# Nanobody design against a streptococcal DUF1033 family protein

Target, a DUF1033 family protein from Streptococcus: MYQVVELYGAFEPWWFLDDWKDDIIKVQHYDTFDEAMSAFKKQWTHLRVSHPFYKSRASLLAAFWDTKHQTWCDDCEESLQEYHSLALLKNWEELPEDEHQQQFERRNDPVRPLSACQLKKIG

Starting nanobody (VHH): QVQLVESGGGSAQPGGSLRLSCAVSGSLDNIVRLGWFRQAPGKQRELVARITTVTGSLNYADSVKGRFTISRDNGWNTVYLQSNSLKPEDSAVYYCNVLKLSSDGSPVTHYWGQGTQVTVSS

The two are predicted to dock like this:
């Protein structure tokens, strides 16, 4: 069973923080990888075209954003970048390496240091 | 388009309660998140509470956990914020927020109400 998941929040999808599912805004379930992959490709293309920045991994985890979409975090005392993210998961976990797709290892973002809030949550 | 109208603001004494309501009208398709933000004078607008529709997940700012409860009606036409054990620090304009996913899966859109004032006497 595969899931194509869309997320919206202050953390990219590859961190899998304890509360990462709180950012899920859409879930589609598929019986086969091929069906999930077809749906993932379609949505990846829509998000790529509609956002100026992206980072995408061969593990089929991708984040798309616009720098104008940020949210203030009072606990962090900083503005956080909001990401519209896409994930193809197998049984709600990262894909095994034999299902990774190197053609999706792509990015156009500048290298950025993690924010203080991200370091705290990830670390 | 979505229109949001907040109500239920007003004055309270410390330890008191207020129930805020947000009427959501217009195109309700693809609402993926509803919530409340607040802004006090001289401060940035901050998240207070939110509901994610697909999972039912609830999130609260640390400053309101255990005191505030977000809820909604079955049709997502109304979202509520039950604000108990109010403190002077809770004084702010409270804004209703709706997040919609476009029908083609492209960028999400935030919709905001005009706000309702909550004042807790010091």
């Amino acid at each position: 069973m595969y899931q194509v998941v869309e997320l919206y929040g202050a953390f990219e999808p590859w961190w899998f923080l304890d509360d990462w599912k709180d950012d899920i805004i859409k879930v589609q379930h598929y019986d086969t990888f091929d069906e999930a992959m077809s749906a993932f490709k379609k949505q990846w293309t829509h998000l790529r075209v509609s956002h100026p920045f992206y980072k995408s991994r061969a593990s089929l985890l991708a984040a798309f954003w616009d720098t104008k979409h940020q949210t203030w975090c009072d606990d962090c005392e900083e503005s956080l970048q909001e990401y519209h993210s896409l994930a193809l998961l197998k049984n709600w976990e990262e894909l095994p390496e034999d299902e990774h797709q190197q053609q999706f290892e792509r990015r156009n973002d500048p290298v950025r240091p993690l924010s203080a809030c991200q370091l705290k949550k990830i670390g | 388009q979505v229109q949001l109208v907040e109500s239920g603001g007003g004055s309270a004494q410390p330890g008191g309660s207020l129930r805020l309501s947000c009427a959501v009208s217009g195109s309700l398709d693809n609402i993926v998140r509803l919530g409340w933000f607040r802004q006090a004078p001289g401060k940035q607008r901050e998240l207070v509470a939110r509901i994610t529709t697909v999972t039912g997940s609830l999130n609260y700012a640390d400053s309101v956990k255990g005191r505030f409860t977000i809820s909604r009606d079955n049709g997502w036409n109304t979202v509520y914020l039950q604000s108990n054990s109010l403190k002077p620090e809770d004084s702010a304009v409270y804004y209703c927020n709706v997040l919609k996913l476009s029908s083609d899966g492209s960028p999400v859109t935030h919709y905001w109400g005009q706000g309702t004032q909550v004042t807790v006497s010091s």

The site centres on the target's acidic Asp22 and Asp23, followed by Ile24, Ile25 and Lys26, with Tyr8 on a nearby strand. The nanobody's CDR1 and CDR2 meet this patch, while CDR3 extends from it to target Gln43, His46, Ser50 and His51. The framework lies against target Trp72, Asp74 and Asp75.

All structures and binding outcomes here are computed, not measured. Numbering is sequential along each chain, not by an antibody scheme. Each design is made from and compared with the current lead, initially the starting nanobody.

## 1. Arg33→Asn

With Arg33→Asn in CDR1, computed binding goes down. Arginine hydrogen-bonds to the backbone of target Tyr8, whereas the shorter asparagine only grazes Ile25. Binder Arg50 and Asn59 also lose hydrogen bonds to target Asp22, suggesting that Arg33 helps seat CDR2.

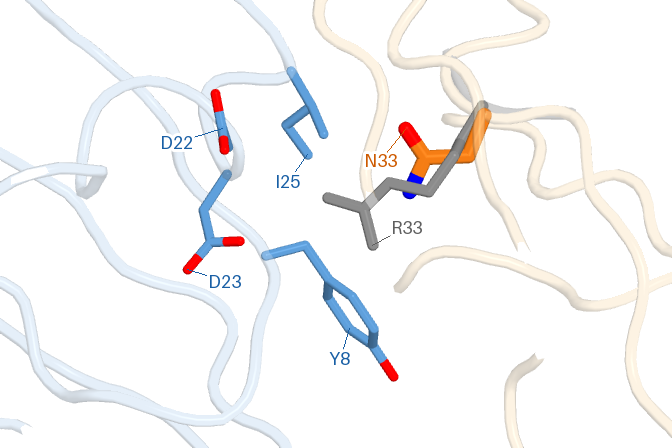
Arg33→Asn, with the old side chain in gray, the new one in orange, and target Tyr8, Asp22, Asp23 and Ile25 in blue. Throughout, dashed lines are the polar contacts of just the one model drawn; a bond that most other predictions lack is treated as absent in the text.

## 2. Arg33→Phe and Leu99→Ile

Pairing Arg33→Phe in CDR1 with Leu99→Ile in CDR3 sends computed binding sharply down. Both original residues contact target Tyr8, and the variant has no reliable predicted pose. Phenylalanine cannot make arginine's side-chain hydrogen bonds, a plausible cause, although the two mutations are not separated.

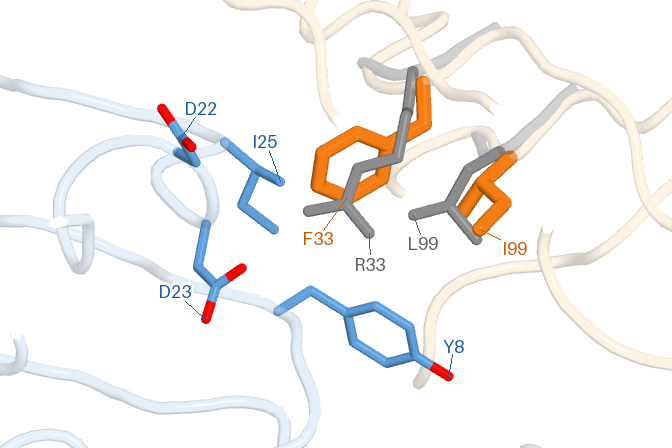
Arg33→Phe and Leu99→Ile beside target Tyr8, Asp22, Asp23 and Ile25.

## 3. Val32→Glu

Val32→Glu in CDR1 takes computed binding far down. Valine rests against target Ile25, and with glutamate the nanobody cannot be placed with confidence. A carboxylate probably suits neither that hydrophobic partner nor the acidic stretch beside it.

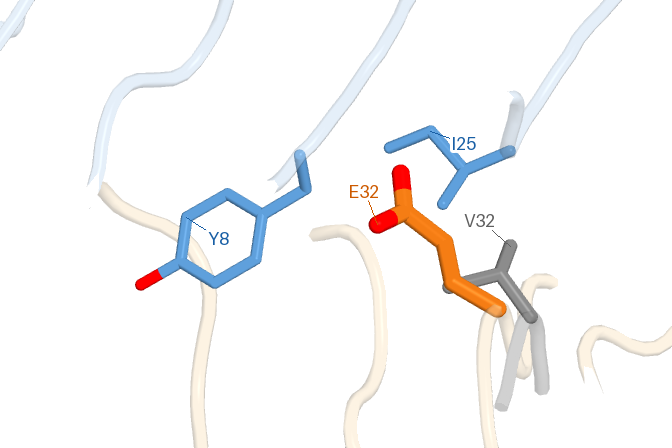
Val32→Glu, with the variant laid onto the earlier design's pose, near target Tyr8 and Ile25.

## 4. Val32→Ser and Arg33→His

When CDR1 takes both Val32→Ser and Arg33→His, computed binding goes down steeply. No dependable pose remains to show new contacts. Serine offers less nonpolar surface to target Ile25, and histidine has less reach toward the Tyr8 backbone, so either could be responsible.

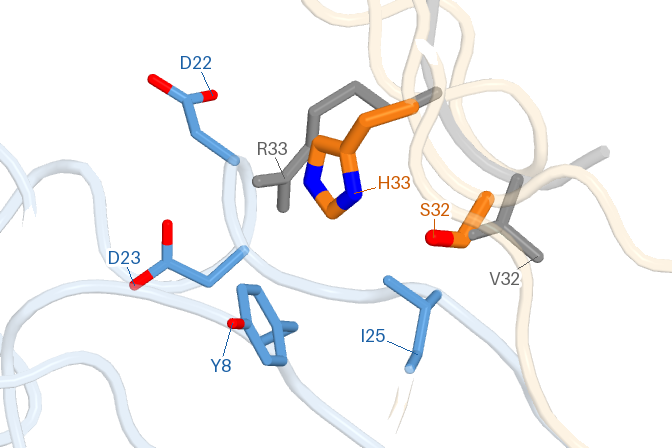
Val32→Ser and Arg33→His with target Tyr8, Asp22, Asp23 and Ile25.

## 5. Arg50→Tyr and Leu101→His

This design combines Arg50→Tyr in CDR2 with Leu101→His in CDR3, and computed binding goes a long way down. Arg50 forms a salt bridge with target Asp23 and a hydrogen bond to the Asp22 backbone, while tyrosine hardly meets either residue. Binder Asn59 also lets go of Asp22.

Position 101 shifts from target Lys26 to Ile25, and the backbone of binder Gly105 switches its hydrogen bond from target Gln43 to Ser50. Removing a positive charge from the acidic patch is a likely cost, but it is not isolated here.

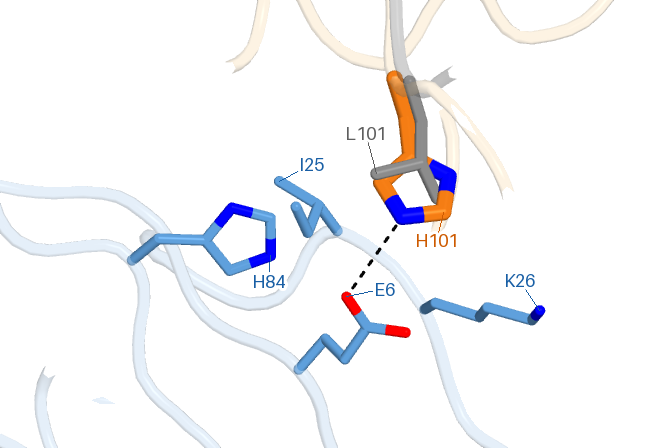
Leu101→His among target Glu6, Ile25, Lys26 and His84.

## 6. Thr55→Tyr and Pro107→Asn

With Thr55→Tyr in CDR2 and Pro107→Asn in CDR3, computed binding goes up. Tyrosine keeps threonine's contact with target Ile24 and extends to Val27. Asn107 gives up most of proline's packing against target Ser50 and His51, but the backbone of binder Ser106 gains a hydrogen bond to Ser50. Binder Leu101 loses its contact with target Lys26.

The larger aromatic surface, a freer CDR3 backbone or both may account for the gain. Both mutations enter the current lead.

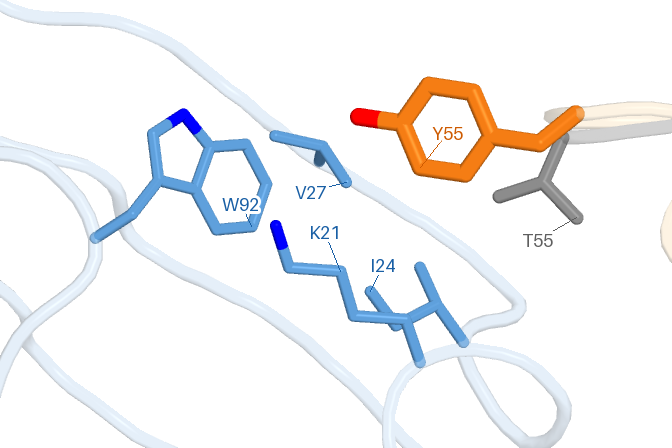
Thr55→Tyr with target Lys21, Ile24, Val27 and Trp92.

## 7. Val32→Asn and Tyr55→Thr

Val32→Asn in CDR1, together with the reversion Tyr55→Thr in CDR2, brings computed binding down heavily. The lead uses these positions to cover target Ile24, Ile25 and Val27, and the variant's pose is too uncertain to read. Both mutations remove nonpolar surface, which may leave that patch poorly covered.

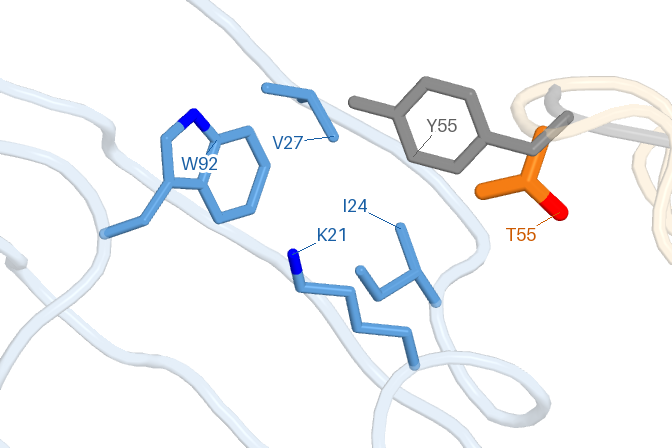
Tyr55→Thr near target Lys21, Ile24, Val27 and Trp92.

## 8. Asn59→Gly and Asn107→Asp

After Asn59→Gly in CDR2 and Asn107→Asp in CDR3, computed binding goes far down, and no trustworthy pose emerges. Glycine removes the side chain that lies against and hydrogen-bonds to target Asp22. Aspartate adds negative charge where asparagine only brushes target Ser50, His51 and His84. Their separate costs are unknown.

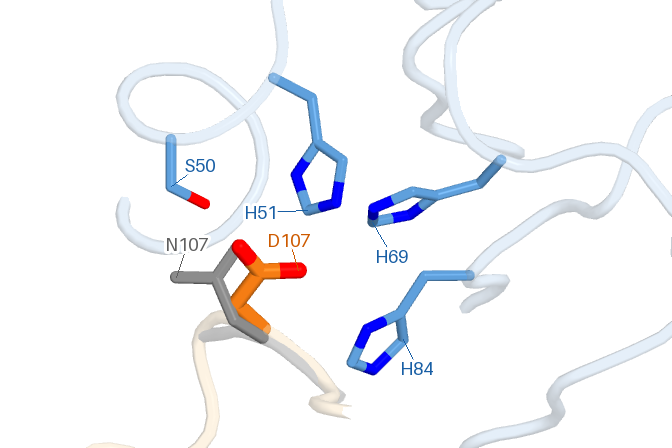
Asn107→Asp beside target Ser50, His51, His69 and His84.

## 9. Gly105→Asp and Val108→Ile

The CDR3 pair Gly105→Asp and Val108→Ile moves computed binding down. Asp105 retains the backbone hydrogen bond to target Gln43 and gains a salt bridge with Lys26, but it also sits close to the negative Glu6. Ile108 keeps valine's contact with target Tyr8 and adds Ile25. Charge repulsion or the loss of glycine's flexibility may outweigh the added contacts.

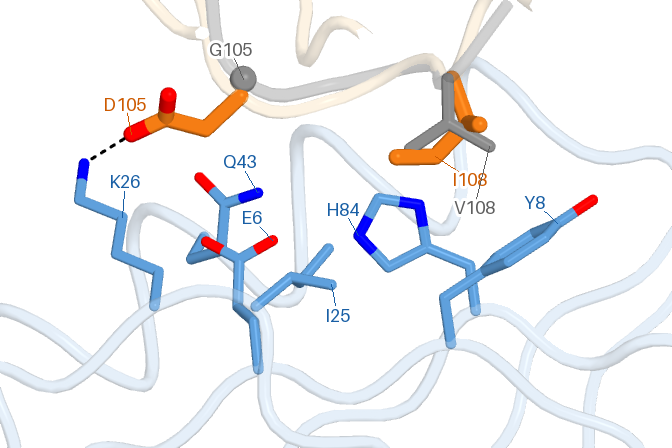
Gly105→Asp and Val108→Ile with target Glu6, Tyr8, Ile25, Lys26, Gln43 and His84.

## 10. Asn107→Thr

Asn107→Thr in CDR3 sends computed binding up. Like asparagine, threonine only skims target Ser50 and His84. Elsewhere, binder Leu101 regains target Lys26, and binder Ser106 now bonds to Ser50 through its side chain instead of its backbone. The branched threonine may therefore act by shaping the loop. It joins Tyr55 in the current lead.

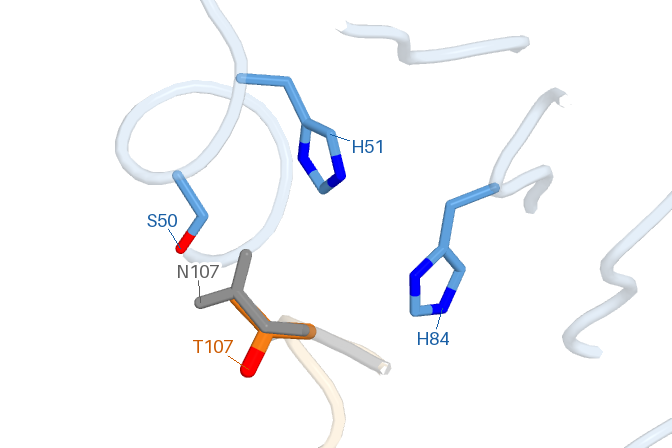
Asn107→Thr near target Ser50, His51 and His84.

## 11. Arg33→Tyr

With Arg33→Tyr alone in CDR1, computed binding goes down drastically. The prediction no longer settles on a pose. Tyrosine can donate a hydrogen bond, but it apparently cannot replace the long, flexible, positive side chain that reaches the target's Tyr8 backbone.

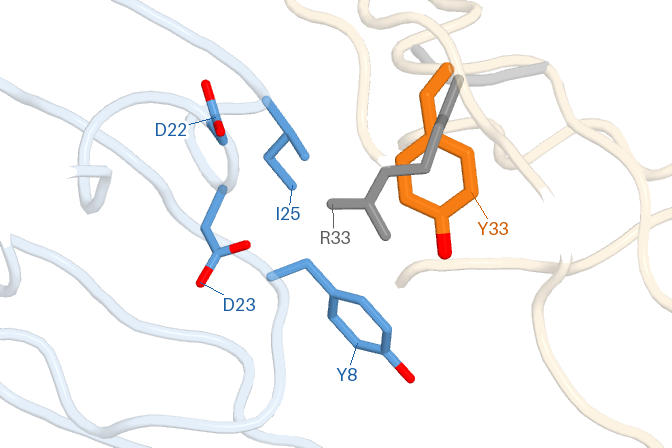
Arg33→Tyr with target Tyr8, Asp22, Asp23 and Ile25.

## 12. Val32→Ile and Arg50→Tyr

Combining Val32→Ile in CDR1 with Arg50→Tyr in CDR2 drives computed binding far down and leaves the pose unresolved. Isoleucine remains a hydrophobic partner for target Ile25, whereas tyrosine cannot form the salt bridge to Asp23. Arg50→Tyr, shared with design 5, is the likelier cause, though crowding at position 32 is possible.

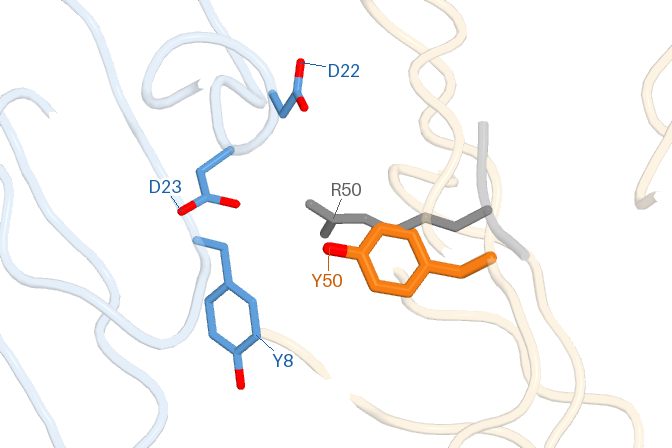
Arg50→Tyr beside target Tyr8, Asp22 and Asp23.

## 13. Thr52→Asn and Val108→Ile

This design pairs Thr52→Asn in CDR2 with Val108→Ile in CDR3, and computed binding goes up. In the lead, Thr52 makes only glancing contact with target Asp22 and Ile24. Asparagine's longer amide side chain hydrogen-bonds to the backbone of both. Ile108 again adds target Ile25 to its Tyr8 contact.

Nearby, binder Ser57 trades packing for a hydrogen bond to Asp22, binder Asn59 closes against that residue, and Tyr55 exchanges target Val27 for Lys21. Both mutations are carried into the current lead.

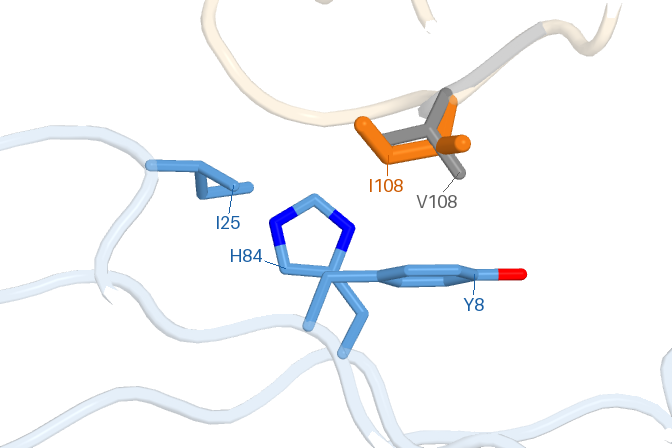
Val108→Ile with target Tyr8, Ile25 and His84.

## 14. Tyr55→Phe and Leu101→His

Tyr55→Phe in CDR2 and Leu101→His in CDR3 together push computed binding sharply down. Phe55 keeps target Ile24 but swaps Lys21 for Trp92. His101 hydrogen-bonds to target Glu6 in place of leucine's packing against Ile25 and Lys26, and binder Asp104 and Gly105 lose backbone bonds to target Gln43 and His84, respectively. The new polar contact may pull CDR3 out of position, though the missing tyrosine hydroxyl could also matter.

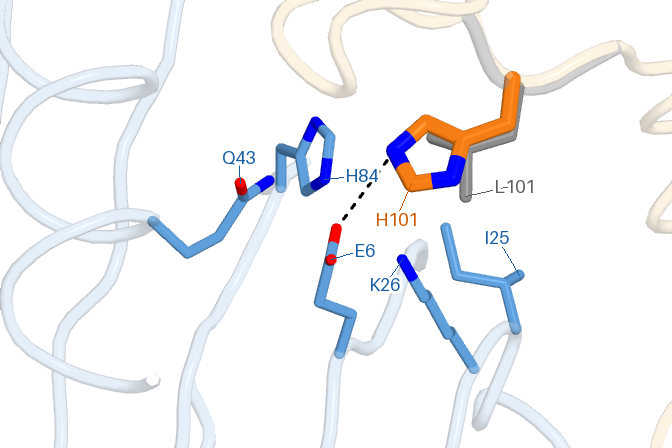
Leu101→His among target Glu6, Ile25, Lys26, Gln43 and His84.

## 15. Tyr55→Ser

Under Tyr55→Ser in CDR2, computed binding goes down. Tyrosine lies across target Lys21 and Ile24, while serine scarcely reaches Lys21. Binder Arg50 and Asn59 each lose a contact with target Asp22 as well. Since serine also carries a hydroxyl, the ring's bulk and reach appear to matter.

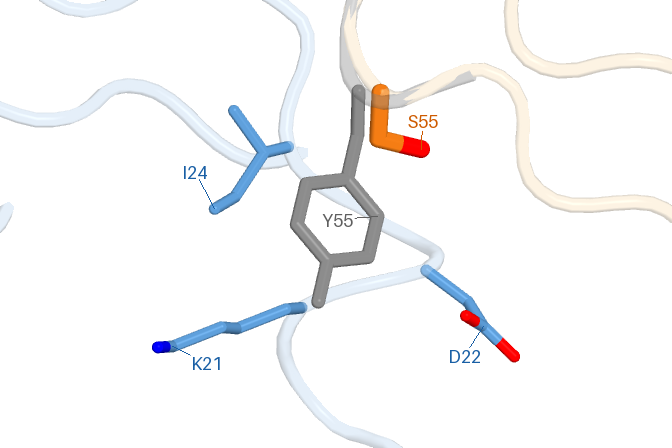
Tyr55→Ser near target Lys21, Asp22 and Ile24.

## 16. Ile108→Val

The reversion Ile108→Val in CDR3 leaves computed binding essentially unchanged, and the current lead keeps isoleucine. Valine holds target Tyr8 but loses Ile25, so that extra contact seems to add little. This points to Asn52 as the source of the gain in design 13 and, less directly, to Asp105 as the cost in design 9.

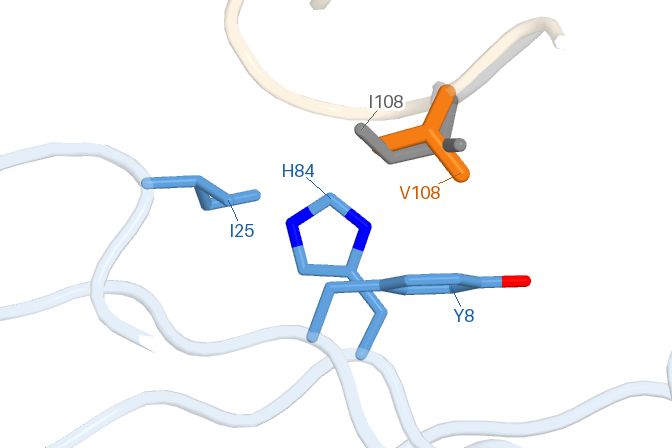
Ile108→Val beside target Tyr8, Ile25 and His84.

## 17. Val32→Phe and Ser106→Tyr

With Val32→Phe in CDR1 and Ser106→Tyr in CDR3, computed binding goes down by a wide margin. Phe32 touches target Tyr8 as well as Ile25. Tyr106 gives up serine's hydrogen bond to target Ser50, lying against Gln43 and His46 and bonding to the latter.

Meanwhile, binder Arg50 and Asn59 lose contacts with target Asp22, and binder Asp104 loses its backbone bond to Gln43. One or both rings may wedge the surfaces apart.

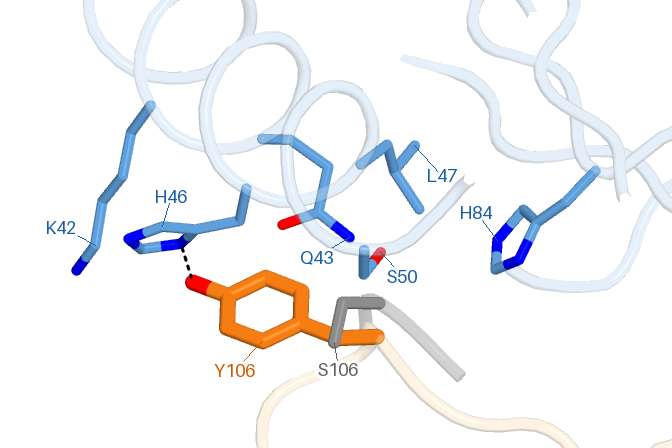
Ser106→Tyr with target Lys42, Gln43, His46, Leu47, Ser50 and His84.

## The final design and what the target favors

Design 13 is the best overall, carrying Thr52→Asn, Thr55→Tyr, Pro107→Thr and Val108→Ile. Its computed binding is far above that of the start, and its interface is predicted with confidence.

Final nanobody: QVQLVESGGGSAQPGGSLRLSCAVSGSLDNIVRLGWFRQAPGKQRELVARINTVYGSLNYADSVKGRFTISRDNGWNTVYLQSNSLKPEDSAVYYCNVLKLSSDGSTITHYWGQGTQVTVSS

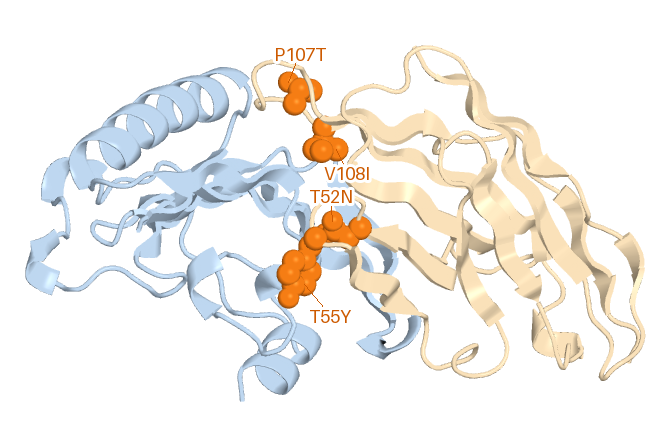
The whole final complex, with the target in pale blue, the binder in pale orange and side chains that differ from the start as orange spheres.

The predictions favor positive charge and hydrogen-bond donors around target Asp22 and Asp23. In the final model, binder Arg33 and Arg50 both form salt bridges with Asp23, while Asn52, Ser57 and Asn59 hydrogen-bond to Asp22. Beside this polar core, they favor tyrosine at binder position 55, over target Lys21 and Ile24, and aliphatic side chains around target Tyr8 and Ile25: Val32, Leu99, Leu101 and either valine or isoleucine at 108. In CDR3, threonine is preferred to asparagine at 107, alongside the small Gly105 and Ser106.

The predictions argue against replacing Arg33, putting an acid at 32 or shrinking Tyr55 to serine. Replacing Arg50 or Asn59, other changes at 32, histidine at 101, aspartate at 105 and tyrosine at 106 also look unfavorable, although that evidence comes only from paired mutations. Added contacts do not reliably raise computed binding, particularly when the hold on target Asp22 loosens with them.